Client: The target is a bacterial GNAT family acetyltransferase, possibly just one domain of it: MIRKIKVTDYPRLIEIWESAVLSTHDFLKEEDFLYYKEQLPVYFQYVILFGFEQEGILIGFMRIAEGNLEMLFITNNY

The starting antibody Fv is: VH: EVQLQQSGPELVKPGASVKISCKASGYISTDDVMNWVKQSPEKSLEWIGEMFVADGETTYNQNFKAKATLTVDQSSSTAYMQLKSLTSEDSAVYYCARIRISFDDLNLKIDDVWGTGTTVTVSS VL: DIQMTQSPASLSASVGATVTITCRTSENVERYLAWYQQRQGKSPQLLVYATSNLADGVPSRFSGSGSGTQYSLKINSLQSEDVARYYCQHHYDQKSTFGGGTQLEIK

Backbone model:
Amino acid sequence: MIRKIKVTDYPRLIEIWESAVLSTHDFLKEEDFLYYKEQLPVYFQYVILFGFEQEGILIGFMRIAEGNLEMLFITNNY
Amino acid sequence: EVQLQQSGPELVKPGASVKISCKASGYISTDDVMNWVKQSPEKSLEWIGEMFVADGETTYNQNFKAKATLTVDQSSSTAYMQLKSLTSEDSAVYYCARIRISFDDLNLKIDDVWGTGTTVTVSS
Amino acid sequence: DIQMTQSPASLSASVGATVTITCRTSENVERYLAWYQQRQGKSPQLLVYATSNLADGVPSRFSGSGSGTQYSLKINSLQSEDVARYYCQHHYDQKSTFGGGTQLEIK
């Protein structure tokens, strides 16, 4: 099920982002990873996000702007 | 390079309506969040509301829900705010602001661009 | 609604001084606090977002800090072009509130 993201979803979005990023261990330095994690809630408030929900649980989210996929994260547990 | 041009000053009578325009020199894109702010003669700032351009979702400050209507015309790259049932309390400078946020490579970028301001004076 | 109290309401300092403007909030705003600068006759400009992040093009003599209900904007090595009115702002869940503003002058 695809639905629009709400502010209350942000903690779960951060978990999804962490899962996706950490599964590719060589892309970010530790300090860059923490910097992005701190910035995500600010970013989320200024963009429209859609979440992928399975059995009431968000497993991924994405942003689409101007017909392009800007951001897509899916937890690696699914 | 992006500058928001607002319509000129308005002198109006109580009970009238005005429609303030806010035009971007570039395109208003689906990435943009348009905001409107009132600045009183005493220099206080009040947030009026915001609109997500992508889907038109608009949220108003409760104090302005009966006063203001926000719209965007993407084809003309123009945002609008209509103010109705004007009183002397509505005499102020009104600003539009475009907020565009992105991650460019590994860096968060906030592009915060304000309009030139539109003075509305409601005669008594 | 969150109430935002800035102090001082006005201040005057010499070029080269360090000044601090504070913003006290009626409840924890969890670092969703920004600072704006408005020079006379100009529109506001974003200086700081999320408590401590400088907007593009803002000189490093500006810095933000704070947590919970207490936040500060610090200007080191004050310059004559820093004469302006400064506002804190809270923005969260599609709601925004500005502080009352602080007028900064050079003496």

Consultant: Every structure and binding effect described here is a computational prediction, not a measurement.

Client: Numbering each chain sequentially, the first design is light Y92→W in CDR-L3, where the tyrosine rests against target V7. What happens?

Consultant: Predicted affinity is higher than for the starting design, so this becomes the current lead. The tryptophan keeps target V7 and also reaches Y10, P41 and Q45. Its larger ring probably covers more of this partly nonpolar patch, outweighing losses elsewhere, such as the hydrogen bond from light N53 to target Q39.

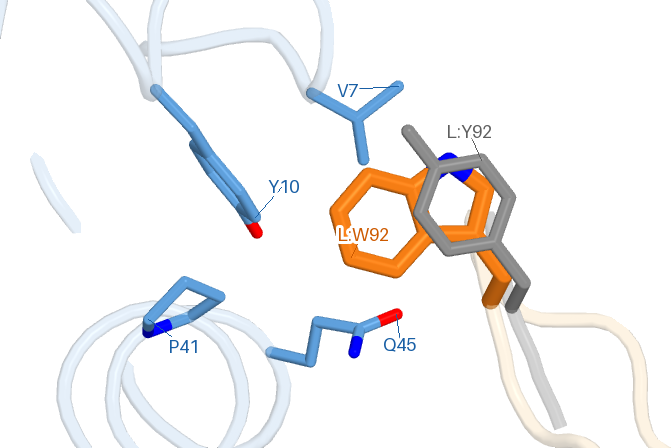
Light Y92→W is shown with the old side chain in gray, the new one in orange and target V7, Y10, P41 and Q45 in blue. Only one of the repeated predictions is pictured each time, with dashes for its possible hydrogen bonds; the text follows the consensus of the predictions, so the two can differ.

Client: Heavy I101, in CDR-H3, touches target V42, Y43 and Y46. How does I101→V do?

Consultant: It scores above the current lead and takes its place. Valine gives up target V42 but stays against both tyrosines. The shorter branched side chain may fit more easily beside those rings, though the contacts alone don't explain the gain.

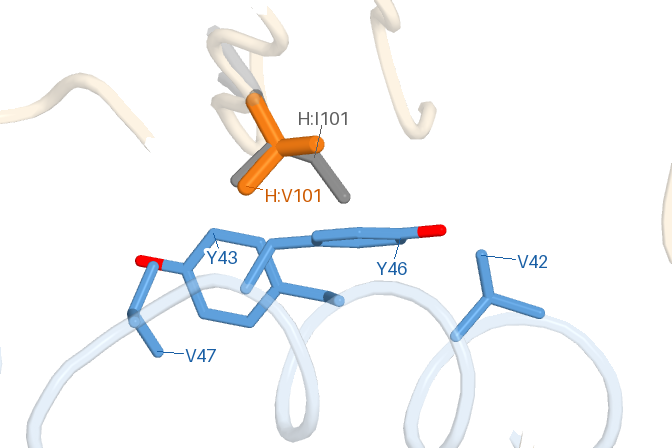
Heavy I101→V is shown with target V42, Y43, Y46 and V47.

Client: In the same loop, heavy F103 lies against target Q39 and L40. What about F103→Y?

Consultant: Predicted affinity is about the same, so phenylalanine stays. Tyrosine hydrogen-bonds to the backbone of target Y36 and contacts L40 and Y43, while light W92 loses target V7. These changes may cancel out.

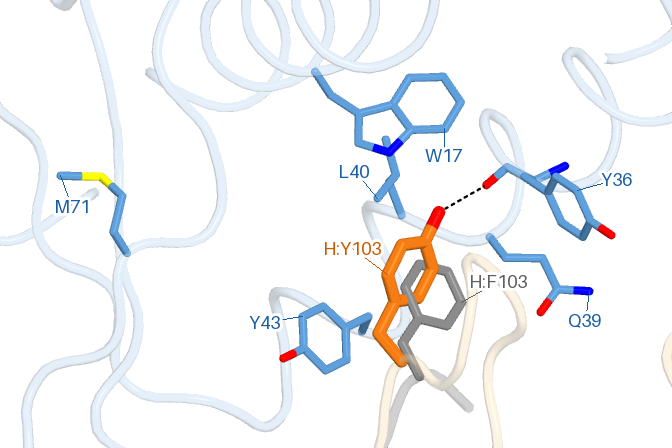
Heavy F103→Y is shown with target Y36, Q39, L40 and Y43.

Client: Light Y49, a framework residue, hydrogen-bonds to target Q39 and leans on V42. What does Y49→N do?

Consultant: The predicted effect is negative, and the current lead stands. Asparagine only grazes those two residues. Light N53 picks up target Y35, but heavy L108 loses its packing against target Q39. The small amide probably cannot fill the space the ring occupies.

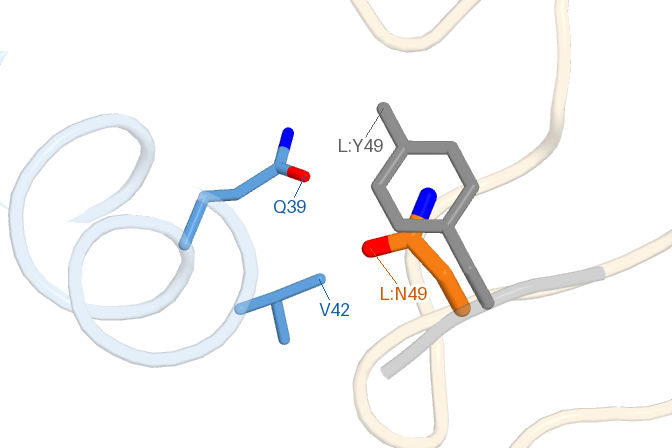
Light Y49→N is shown with target Q39 and V42.

Client: Heavy I99, in CDR-H3, sits against target Y46. How does I99→S fare?

Consultant: It scores far below the current lead and is dropped. The complex cannot be modelled reliably, so the serine's contacts are unknown. A plausible reason is that a small polar group removes hydrophobic support for the target's Y46 ring.

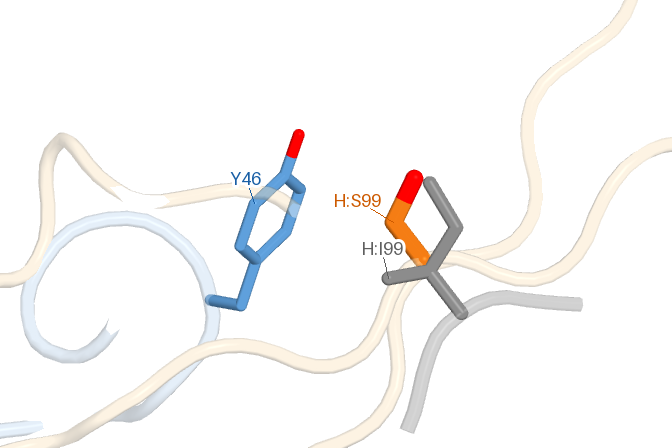
Heavy I99→S is laid onto the earlier design's pose beside target Y46.

Client: Light W92 contacts target V7, Y10, P41 and Q45. What follows from W92→A?

Consultant: Predicted affinity is far lower, so tryptophan stays. Alanine retains only a faint contact with target Q45. The order of tryptophan, then tyrosine, then alanine suggests that this patch rewards a broad ring surface.

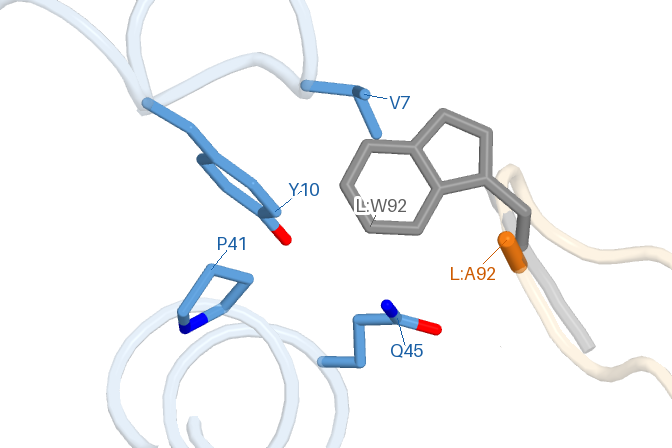
Light W92→A is shown with target V7, Y10, P41 and Q45.

Client: Heavy S102, in CDR-H3, just brushes target Y43. And S102→N?

Consultant: That design scores below the current lead and is set aside. Asparagine touches target Y43 just as lightly, so the local contacts don't explain it. Light Y49 loses its hydrogen bond to target Q39, which may point to an indirect effect.

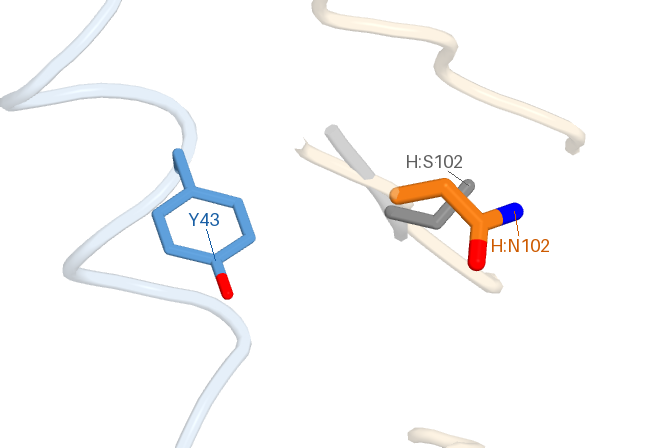
Heavy S102→N is shown with target Y43.

Client: Heavy F52, in CDR-H2, lies across target Y46, V47 and I48. What comes of F52→L?

Consultant: Predicted affinity is lower, and phenylalanine is kept. Leucine reaches only target I48. It is still hydrophobic, but apparently lacks the flat span needed to cover the whole stretch.

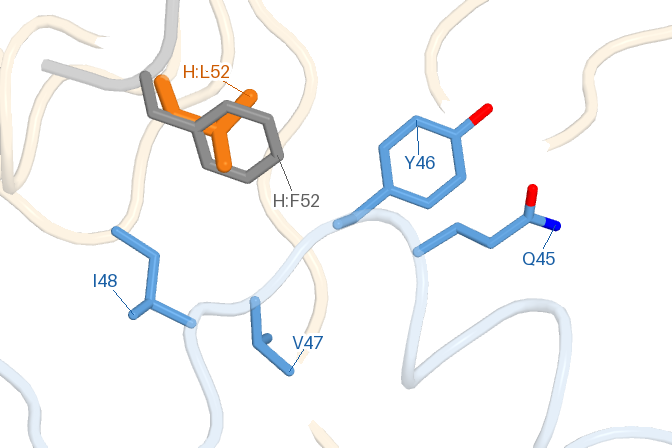
Heavy F52→L is shown with target Q45, Y46, V47 and I48.

Client: One design combines heavy L106→I in CDR-H3, light R31→K in CDR-L1 and light Y49→F. Beforehand, L106 touches target L28 and Y36, R31 forms a salt bridge with target E38, and Y49 hydrogen-bonds to target Q39 and contacts V42. What is the result?

Consultant: The predicted effect is positive, and all three substitutions enter the current lead. Heavy I106 nestles among target F27, D32, Y35 and Y36, with a backbone hydrogen bond to Q39, and heavy F103 gains target Y36. Light K31 has no lasting contact, and light F49 only skims target V42. Better seating of CDR-H3 may outweigh the lost polar contacts, but no substitution can be credited alone.

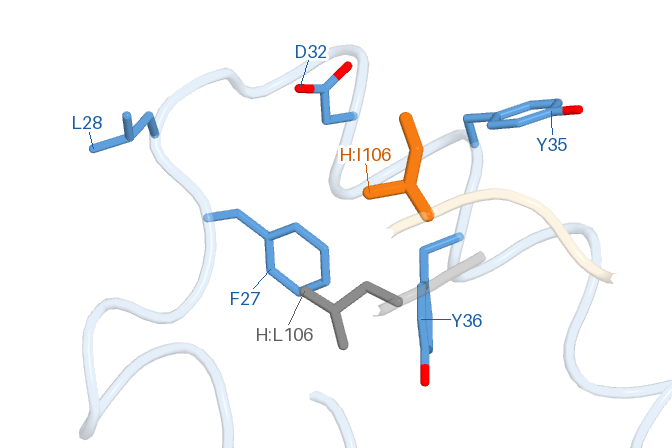
Heavy L106→I is shown with target F27, L28, D32, Y35 and Y36.

Client: Heavy L108, in CDR-H3, contacts target Q39, V42 and Y43, with a backbone hydrogen bond to Q39. How does L108→I compare?

Consultant: It scores below the current lead, so leucine remains. Isoleucine keeps the same partners, and heavy N107 even adds a hydrogen bond to target Y35, so the contacts leave the drop unexplained. Branching nearer the backbone might strain the loop.

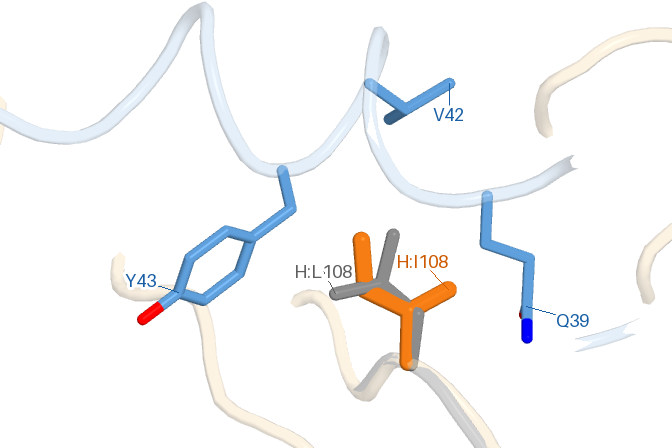
Heavy L108→I is shown with target Q39, V42 and Y43.

Client: Heavy D31, in CDR-H1, forms a salt bridge with target R63 but sits near the like charge of E66. What about D31→E?

Consultant: The predicted effect is neutral, and aspartate stays. Glutamate loses the salt bridge here and lies near target E66 and E70. With acidic neighbours so close, that bridge may be worth little overall.

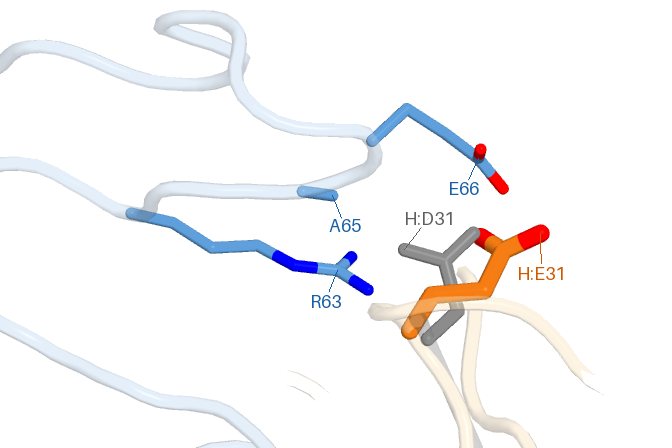
Heavy D31→E is shown with target R63, A65 and E66.

Client: Back at heavy F52, with its ring over target Y46, V47 and I48, what does F52→V give?

Consultant: A far lower predicted affinity, so the current lead holds. Valine keeps only target I48. Other contacts rearrange: heavy I110 gains target Y46, for example, while heavy F103 loses target Y36 and Q39 and heavy I106 loses target F27. The decline from phenylalanine through leucine to valine suggests that size and reach matter here.

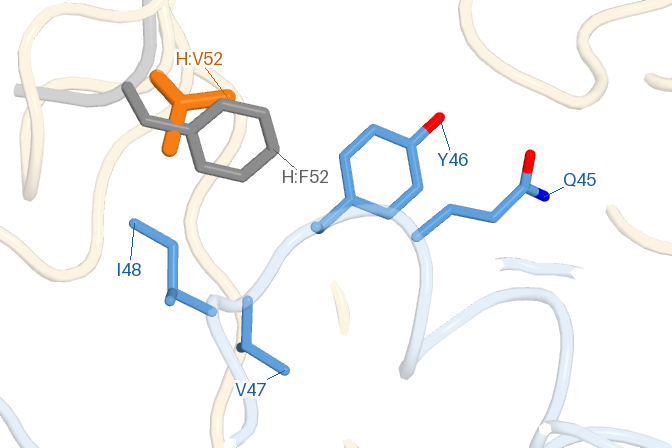
Heavy F52→V is shown with target Q45, Y46, V47 and I48.

Client: Now take heavy F103→I, I106→L and L108→F together. On the target, F103 touches Y36, Q39, L40 and Y43; I106 touches F27, D32, Y35 and Y36; and L108 touches Q39, V42 and Y43. How does it score?

Consultant: Below the current lead, so none is carried forward. The binder shifts its position. Heavy I103 meets target Y43, F44 and L72; heavy L106 meets target W17, V21, H25, L28 and Y36; and heavy F108 meets target W17, Y36, L40 and Y43. The backbone hydrogen bonds from heavy 106 and 108 to target Q39 disappear. The new hydrophobic contacts probably fail to replace the earlier fit, though the individual effects cannot be separated.

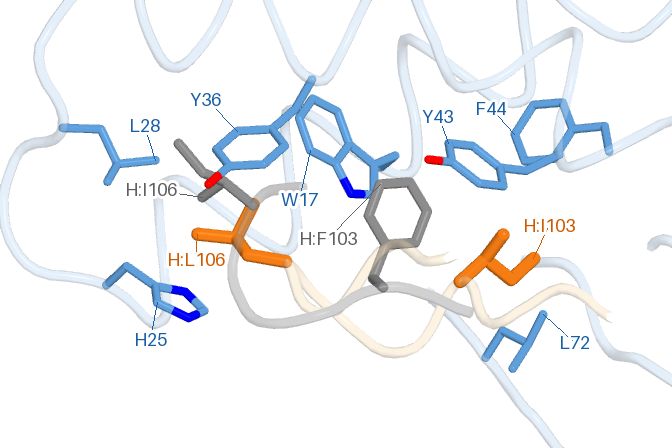
Heavy I106→L and F103→I are shown, with the old binder laid onto the new pose, near target W17, H25, L28, Y36, Y43, F44 and L72.

Client: Heavy E57, in CDR-H2, makes a salt bridge with target K4. What happens with E57→Q?

Consultant: It scores level with the current lead, which keeps glutamate. Glutamine hydrogen-bonds to the same lysine, so a neutral polar partner seems sufficient, perhaps because heavy D55 already offers a negative charge.

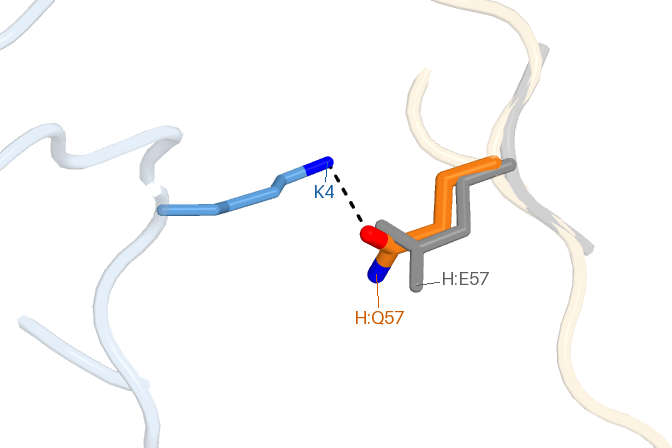
Heavy E57→Q is shown with target K4.

Client: Heavy Y27, in CDR-H1, has only a glancing contact with target E66. And Y27→V?

Consultant: Predicted affinity is essentially unchanged, and tyrosine stays. Valine makes no consistent contact with the target, and there is probably little to lose at this edge of the interface.

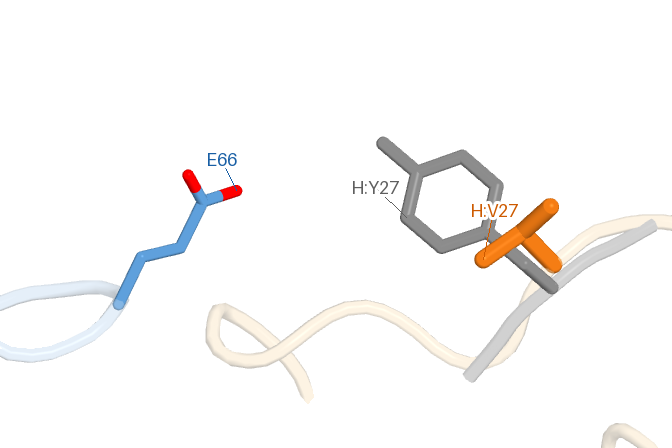
Heavy Y27→V is shown with target E66.

Client: Another design joins heavy D31→E, F52→L and I99→P. D31 pairs with target R63, F52 covers target Y46, V47 and I48, and I99 touches target Y46. What is the effect?

Consultant: The predicted effect is strongly negative, and the current lead stands. Heavy E31 keeps the salt bridge this time and touches target V47. Heavy L52 contacts target K4 and I48, while heavy P99 hardly reaches target Y46. Heavy V33 also loses Y46, and heavy S29 and T30 lose hydrogen bonds to target E66. Uncovering Y46 is a likely cause, and proline may distort the loop, but its share is not isolated.

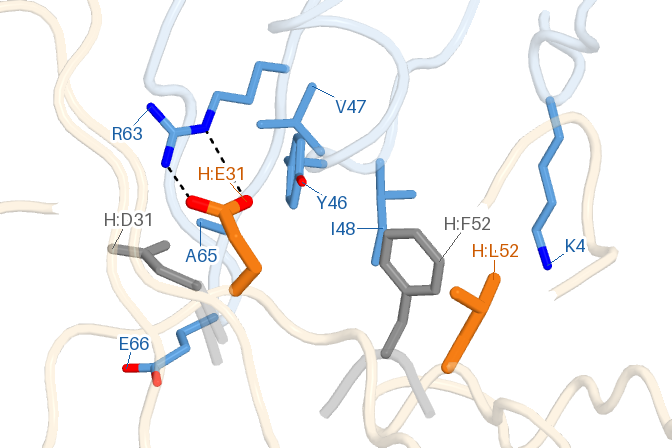
Heavy D31→E and F52→L are shown with target K4, Y46, V47, I48, R63 and E66.

Client: What about heavy Y27→S and I99→V with light Y32→R in CDR-L1? Y27 grazes target E66, I99 touches target Y46, and light Y32 rests on target P41 and V42.

Consultant: That design scores about even with the current lead and is not adopted. Heavy V99 still contacts target Y46, while heavy S27 and light R32 find no stable partner. Valine seems to preserve the hydrophobic support at heavy 99, although opposing effects could be hidden in the combination.

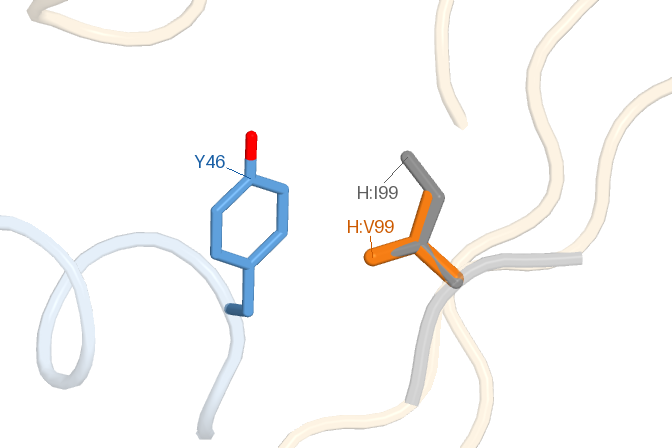
Heavy I99→V is shown with target Y46.

Client: Which design is best overall?

Consultant: The one carrying heavy I101→V and L106→I with light R31→K, Y49→F and Y92→W. Its predicted affinity is far higher than that of the starting design, though its modelled interface is only moderately certain.

Its sequence is: VH: EVQLQQSGPELVKPGASVKISCKASGYISTDDVMNWVKQSPEKSLEWIGEMFVADGETTYNQNFKAKATLTVDQSSSTAYMQLKSLTSEDSAVYYCARIRVSFDDINLKIDDVWGTGTTVTVSS VL: DIQMTQSPASLSASVGATVTITCRTSENVEKYLAWYQQRQGKSPQLLVFATSNLADGVPSRFSGSGSGTQYSLKINSLQSEDVARYYCQHHWDQKSTFGGGTQLEIK

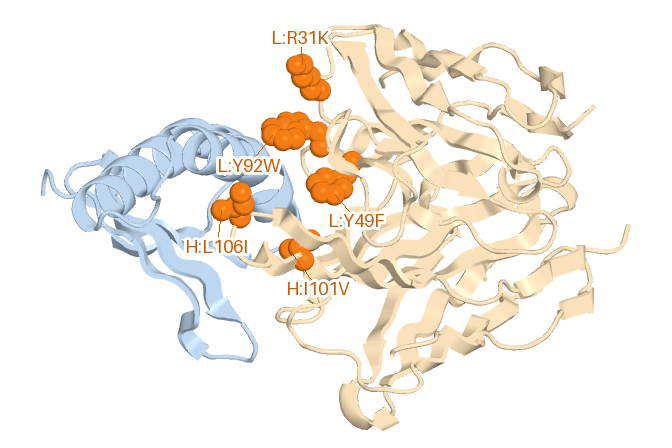
The whole final complex is shown with the target in pale blue, the binder in pale orange and the side chains that differ from the start as orange spheres.

Client: So what does this target want from a binder?

Consultant: The predictions favor hydrophobic cover around target Y46, with an aromatic ring at heavy 52, a branched nonpolar side chain at heavy 99 and a compact valine at heavy 101. They also favor tryptophan at light 92, spread over target V7, Y10, P41 and Q45.

Along the target's helical surface from D32 to Y43, the preferred set is heavy F103, I106 and L108, with backbone hydrogen bonds to target Q39, although I106 is supported only as part of a combination. Polar and peripheral positions look more forgiving: heavy 27, 31 and 57 each accept a substitution with little predicted change.

The predictions argue against shrinking heavy 52 or light 92, putting serine or possibly proline at heavy 99, and putting asparagine at heavy 102 or light 49. Even isoleucine for leucine at heavy 108 lowers predicted affinity, so side-chain shape appears to matter as well as hydrophobicity.